User: The target chain ends in an isoleucine that sits right in the binding site. What surrounds it, and how does this minibinder meet it? The target is a bacterial 8-oxo-dGTP diphosphatase.

Target sequence: MKKPHYEVTAGIILKKEKVLIALRPKAGHFGGLWEFPGGKRKDEESLEACLAREINEELGIHISVDKPFMVVKQSYPEFHITLHAFLCTHLRGDPKPIGCEDFRWVKIGKLNSFSFPEADKKIVEALAYI

Starting binder: QESGRLTPEQRRQARSLYESARRLLEARGETDDEVILERTLRVVREFFGPENAGEARRLFLRAAQ

Structure prediction before any mutation:
Amino acid sequence: MKKPHYEVTAGIILKKEKVLIALRPKAGHFGGLWEFPGGKRKDEESLEACLAREINEELGIHISVDKPFMVVKQSYPEFHITLHAFLCTHLRGDPKPIGCEDFRWVKIGKLNSFSFPEADKKIVEALAYI
Amino acid sequence: QESGRLTPEQRRQARSLYESARRLLEARGETDDEVILERTLRVVREFFGPENAGEARRLFLRAAQ
């Protein structure tokens, strides 16, 4: 059987010179790792609408999804993903850890102090080159 | 010549990357066009391949006009 392939969104959510990252729940895939928050697309919505909805549901904040940043294709033993990363702006609300263990506002230059899944590491690397 | 050739999709992605890099750098107080260009080209070399940097550079310079 072919591995499943997921279309996944990720938000590079900016507030001044910091970006928001979320700690994944310990149980499940990539437990205990940090991530750029987002989620799998539902079939009937745009990637941008999906991202805005997921961020509101997971963290309780409102964002604008501003520009595509990059697309990362990653193979894992059990599945493939296409991770669509977008630059986003924090509009209002204080984050709450509704769907994650924790969250941090982190300067881009300090992101390499955190552990990320392989796909998210590529986003961190790209941000570091900039 | 050894230069790669960006597909239409790759050109669109590279343009988006350059626009995003500018925004990120401007948010940190960096507005020098040459710095923004060179930082974006670092990402192009890593993620699109170094052979595509020449085409990407030309693409970004035309966009800056």

Expert: That residue, Ile130, follows a target helix bearing Glu125, Ala126 and Tyr129, beside strands bearing Leu14, Phe69 and Leu87. The binder's first helix lies along the strands, its second along the target helix, and both reach Ile130. Every structure and outcome here is predicted, not measured. Each mutant is compared with the current lead, the best design so far.

User: The binder's Val43, on its second helix, packs against the target's Ala126 and Ile130. How does valine 43 to phenylalanine affect the bound state?

Expert: It is predicted to be greatly destabilised. No reliable pose emerges, so the reason is an inference: the ring is probably too bulky for the space valine fills.

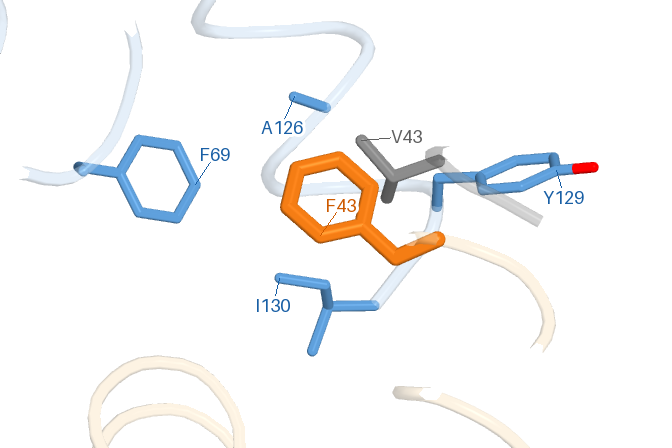
Valine 43 to phenylalanine near Ala126 and Ile130, with the old side chain gray, the new one orange and target residues blue. In every panel, a dashed line is a polar contact in that particular model; a bond that most other predictions lack is treated as absent in the text.

User: The binder's Arg39, on the same helix, packs against the target's Ile130 and hydrogen-bonds to its backbone. Does arginine 39 to aspartate make a weaker binder?

Expert: Yes, much weaker by prediction, with no dependable placement. Aspartate is short and cannot donate that hydrogen bond, and its negative charge may repel the carboxylate at the chain's end.

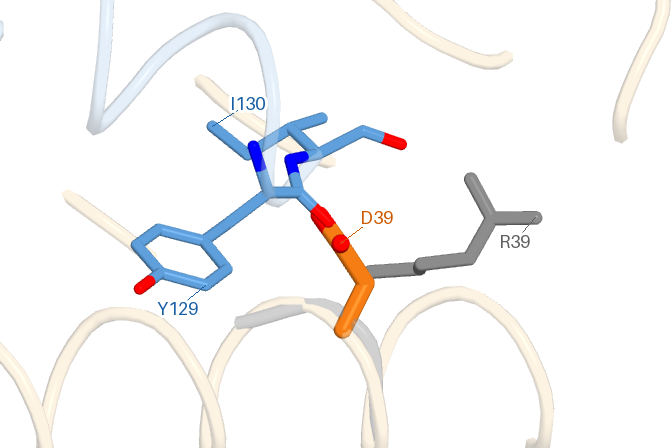
Arginine 39 to aspartate, laid onto the earlier design's pose, beside the target's Tyr129 and Ile130.

User: The binder's Glu46, further along that helix, rests on the target's Tyr129, close to Glu125. With glutamate 46 to arginine, would binding get stronger?

Expert: Yes, it is predicted to strengthen. Arg46 keeps the Tyr129 contact, packs against Glu125 and forms a salt bridge with it. Turning repulsion into attraction is the likely benefit. This mutant becomes the current lead.

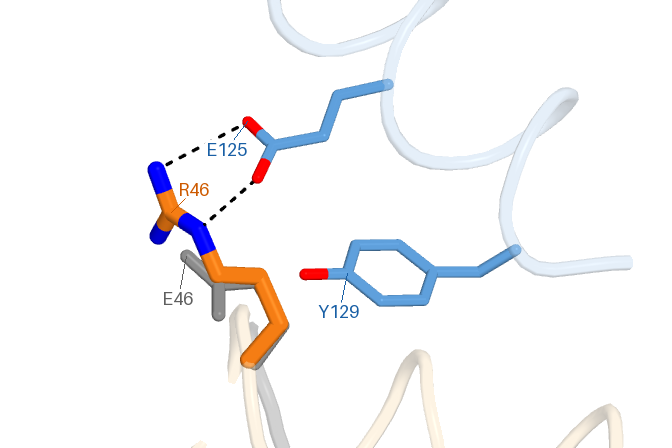
Glutamate 46 to arginine with the target's Glu125 and Tyr129.

User: Next door, the binder's Phe47 nestles among the target's Met70, Lys122, Glu125 and Ala126. Does phenylalanine 47 to methionine sacrifice binding strength?

Expert: Yes, a great deal in the prediction. Met47 keeps only Met70. The binder's Val43 gains contact with Tyr129, but Leu24 leaves the target's Leu87 and Arg46 stops packing against Glu125. A slim, flexible chain apparently cannot replace the broad ring.

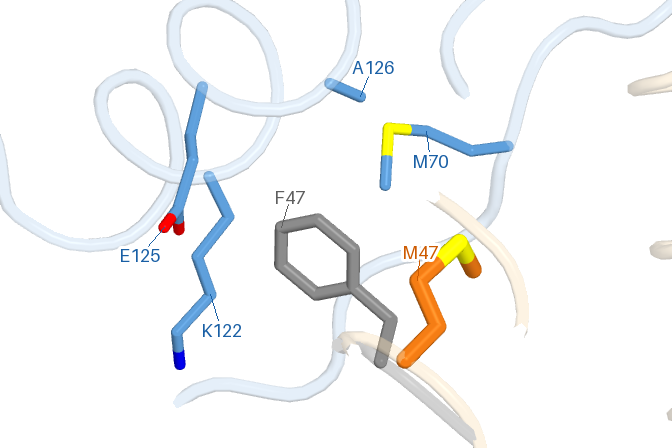
Phenylalanine 47 to methionine among the target's Met70, Lys122, Glu125 and Ala126.

User: On the binder's first helix, Arg28 hydrogen-bonds to the backbone of the target's Ile130. What does arginine 28 to glutamine do to the bound state?

Expert: The modelled complex is destabilised. Gln28 loses the bond and only grazes the target's Glu17 and Ile108. The binder's Leu24 trades Ile130 for Leu127, Gln13 leaves the target's Val71, and Val43 picks up Tyr129. Glutamine can donate hydrogen bonds, so arginine's reach or charge is probably what is missing.

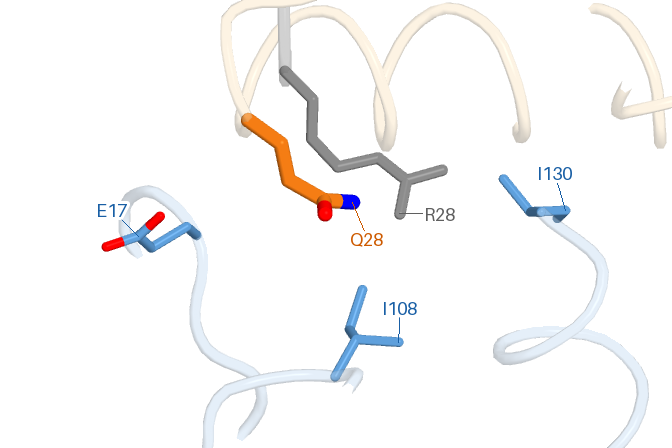
Arginine 28 to glutamine with the target's Glu17, Ile108 and Ile130.

User: Back at the binder's Arg39, with its hydrogen bond to the target's Ile130, does arginine 39 to histidine weaken binding?

Expert: Yes, predicted binding is far weaker, and the pose is uncertain. Histidine is shorter and mostly neutral, which suggests that merely avoiding negative charge is not enough.

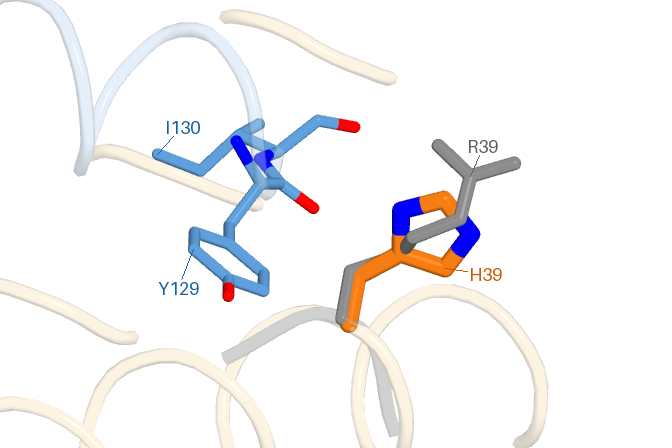
Arginine 39 to histidine beside the target's Tyr129 and Ile130.

User: The binder's Glu19, on the first helix, makes a salt bridge with the target's Lys67 in the starting design but only brushes it in the current lead. Would glutamate 19 to tyrosine strengthen binding?

Expert: No, it is expected to weaken sharply. Tyr19 finds no lasting target contact, and the binder's Val43 trades Ala126 for Tyr129. Lost attraction to Lys67 may contribute, but so faint a contact does not explain so large a drop.

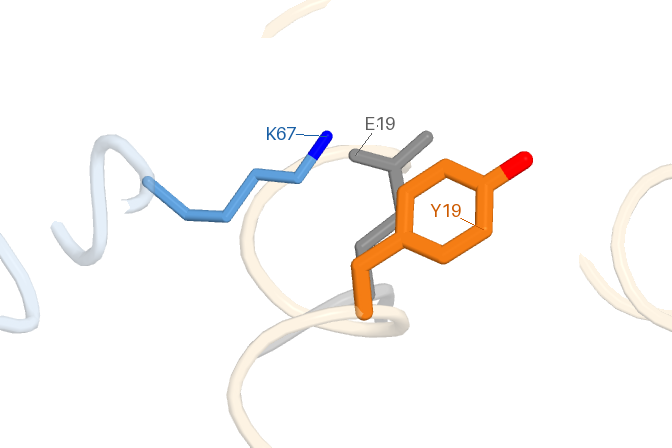
Glutamate 19 to tyrosine near the target's Lys67.

User: Does valine 43 to leucine, where the binder meets the target's Ala126 and Ile130, cost binding strength?

Expert: Yes, predicted strength falls. Leu43 keeps both contacts and adds Tyr129, but the binder's Arg39 no longer packs against Ile130. With leucine costly and phenylalanine more so, extra bulk here seems to crowd the interface.

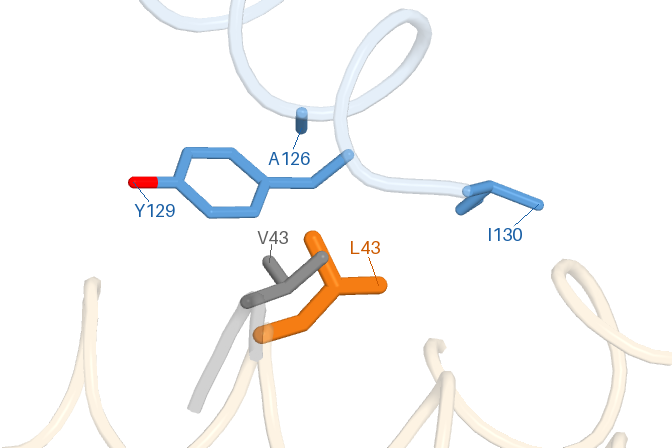
Valine 43 to leucine against the target's Ala126, Tyr129 and Ile130.

User: How does the bound state respond to arginine 28 to threonine, at the binder residue that reaches the target's Ile130 backbone from the first helix?

Expert: It is strongly destabilised in the prediction. Thr28 makes no consistent contact with the target. Threonine is shorter still than glutamine and fares worse, which fits a need for reach.

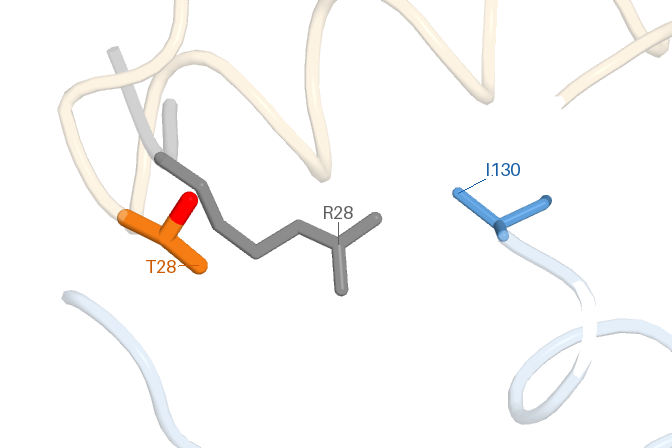
Arginine 28 to threonine near the target's Ile130.

User: The binder's Leu25, also on the first helix, packs against the target's Ile130. Is the binder weaker with leucine 25 to valine?

Expert: Yes, it is predicted to be much weaker. Val25 scarcely reaches Ile130, although the binder's Val43 gains Tyr129. Valine is still hydrophobic, so the likely trouble is its shorter length, perhaps along with branching near the backbone, which suits helices poorly.

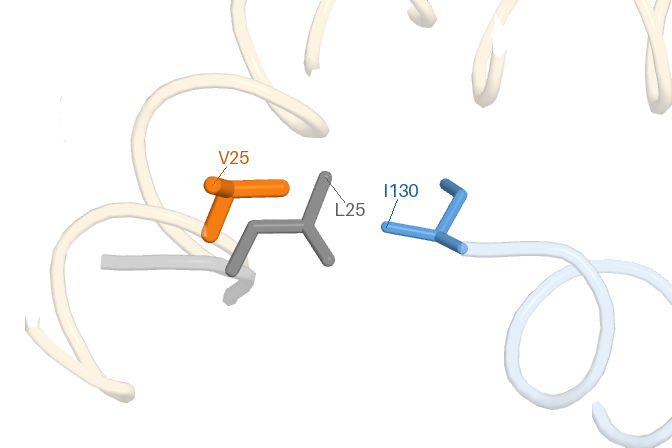
Leucine 25 to valine beside the target's Ile130.

User: Earlier in that helix, the binder's Leu17 lies against the target's Phe69. Would binding tighten with leucine 17 to glutamine?

Expert: No, it is expected to loosen greatly, and no trustworthy pose appears. A polar amide is presumably a poor cover for the hydrophobic ring.

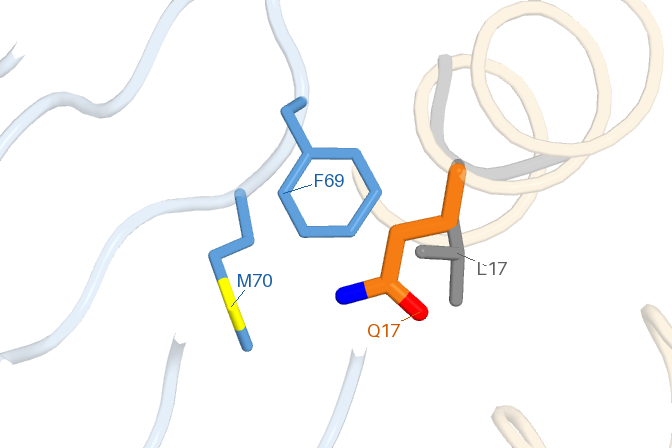
Leucine 17 to glutamine near the target's Phe69 and Met70.

User: Does arginine 39 to glutamate give up binding strength, given the binder arginine's packing and hydrogen bond at the target's Ile130?

Expert: Yes, the predicted loss is large, with no convincing bound arrangement. Glutamate reaches further than aspartate, but it likewise offers an acceptor and a negative charge where a donor seems to be needed.

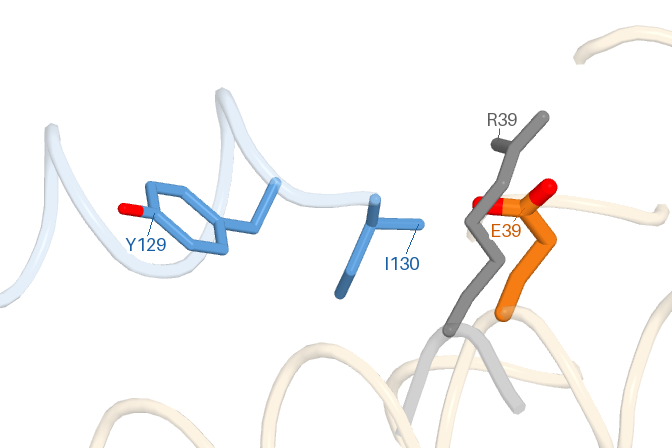
Arginine 39 to glutamate beside the target's Tyr129 and Ile130.

User: The binder's Ala27, on the first helix, has no regular contact with the target. What is the impact of alanine 27 to leucine on the bound state?

Expert: The computed bound state is stabilised. Leu27 lightly touches the target's Leu14 and Lys16. It may extend the hydrophobic edge of the interface, though such glancing contacts make that tentative. The mutation joins Arg46 in the current lead.

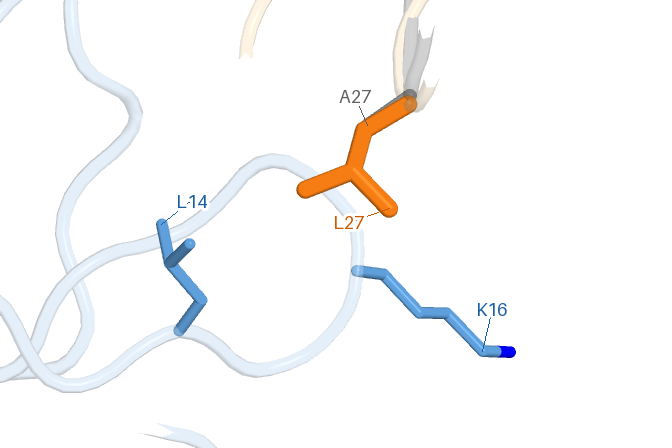
Alanine 27 to leucine near the target's Leu14 and Lys16.

User: Does leucine 25 to threonine, at the binder leucine resting on the target's Ile130, make a weaker binder?

Expert: Yes, weaker in the prediction. Thr25 only skims Ile130. Like valine, it is short and branched near the backbone, so shape seems to matter more than polarity. The contacts do not explain why this drop is smaller, and the two mutants are compared with different leads.

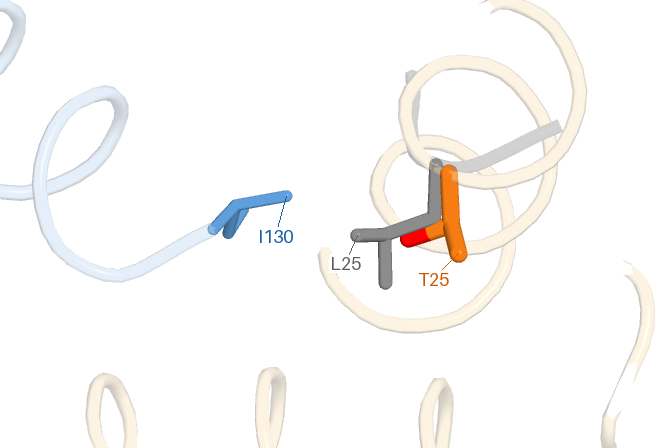
Leucine 25 to threonine beside the target's Ile130.

User: The binder's Arg39 both packs against and hydrogen-bonds to the target's Ile130. If it carried arginine 39 to phenylalanine, would the binder hold more strongly?

Expert: No, it is predicted to hold far more weakly. Phe39 makes only faint contact with Tyr129 and Ile130, and the binder's Arg42 loses the hydrogen bond it makes to the Tyr129 backbone in the current lead. Hydrophobic bulk apparently cannot stand in for a long, charged donor.

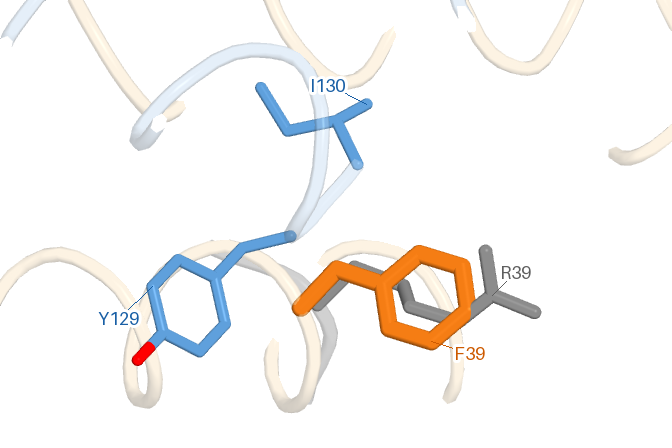
Arginine 39 to phenylalanine beside the target's Tyr129 and Ile130.

User: The binder's Leu37, on the second helix, makes no sustained target contact. Does leucine 37 to isoleucine sacrifice strength?

Expert: No, predicted strength improves. Ile37 also stays clear of the target, so the contacts offer no explanation, though a change in the binder's own packing is possible. The current lead now carries Ile37 with Leu27 and Arg46.

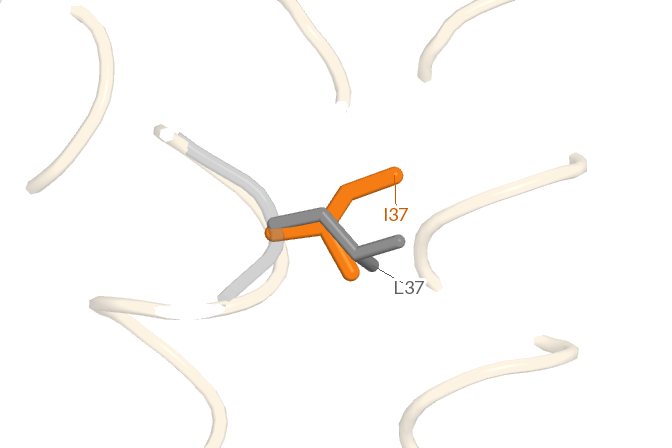
Leucine 37 to isoleucine, with no target residue close enough to be drawn.

User: In this lead, the binder's Arg39 still grips the target's Ile130. How does arginine 39 to glutamate affect the bound state here?

Expert: It is heavily destabilised in the model. Glu39 loses Ile130 and merely grazes Tyr129, while the binder's Val43 comes off Ala126. The mutations gained elsewhere do not appear to make up for the missing donor and reversed charge.

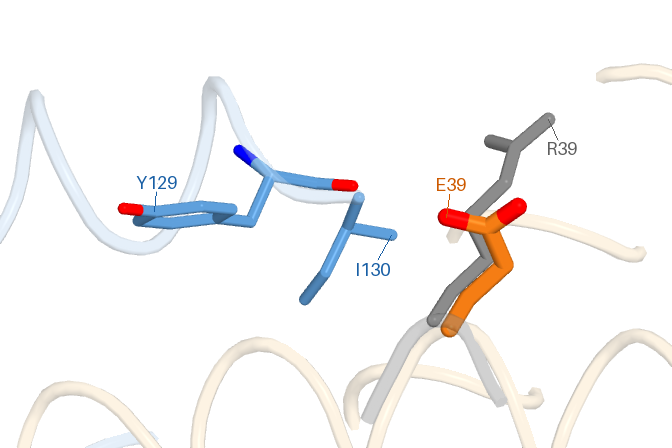
Arginine 39 to glutamate in the updated lead, beside the target's Tyr129 and Ile130.

User: Which design comes out best overall?

Expert: The one combining glutamate 46 to arginine, alanine 27 to leucine and leucine 37 to isoleucine. It is predicted to bind far better than the starting design, and its interface is modelled with confidence.

Final binder: QESGRLTPEQRRQARSLYESARRLLELRGETDDEVIIERTLRVVRRFFGPENAGEARRLFLRAAQ

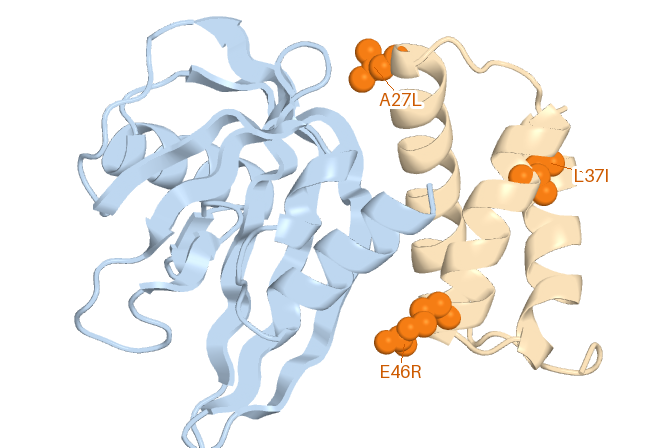
The whole final complex, with the target pale blue, the binder pale orange and the side chains that differ from the start as orange spheres.

User: What does this target want from a binder?

Expert: The predictions favor surrounding the target's Ile130, with binder arginines at 28 and 39 hydrogen-bonding to its backbone, leucine at 25 against it and a compact valine at 43 between it and Ala126. Along the target helix, they favor an aromatic ring at binder position 47 and a positive side chain at 46, opposite Glu125. On the strands, they favor hydrophobic cover for the target's Phe69 from leucine at 17.

The binder's Ser20, Arg23 and Arg42 add polar contacts, and Ala21 and Leu24 add packing, though no mutant tests them. Leucine at 27, isoleucine at 37 and keeping glutamate at 19 are favored for less certain reasons.

The predictions argue against replacing either arginine at 28 or 39, shortening 25, enlarging 43, making 17 polar, removing the ring at 47 or setting a negative charge against the target's Glu125.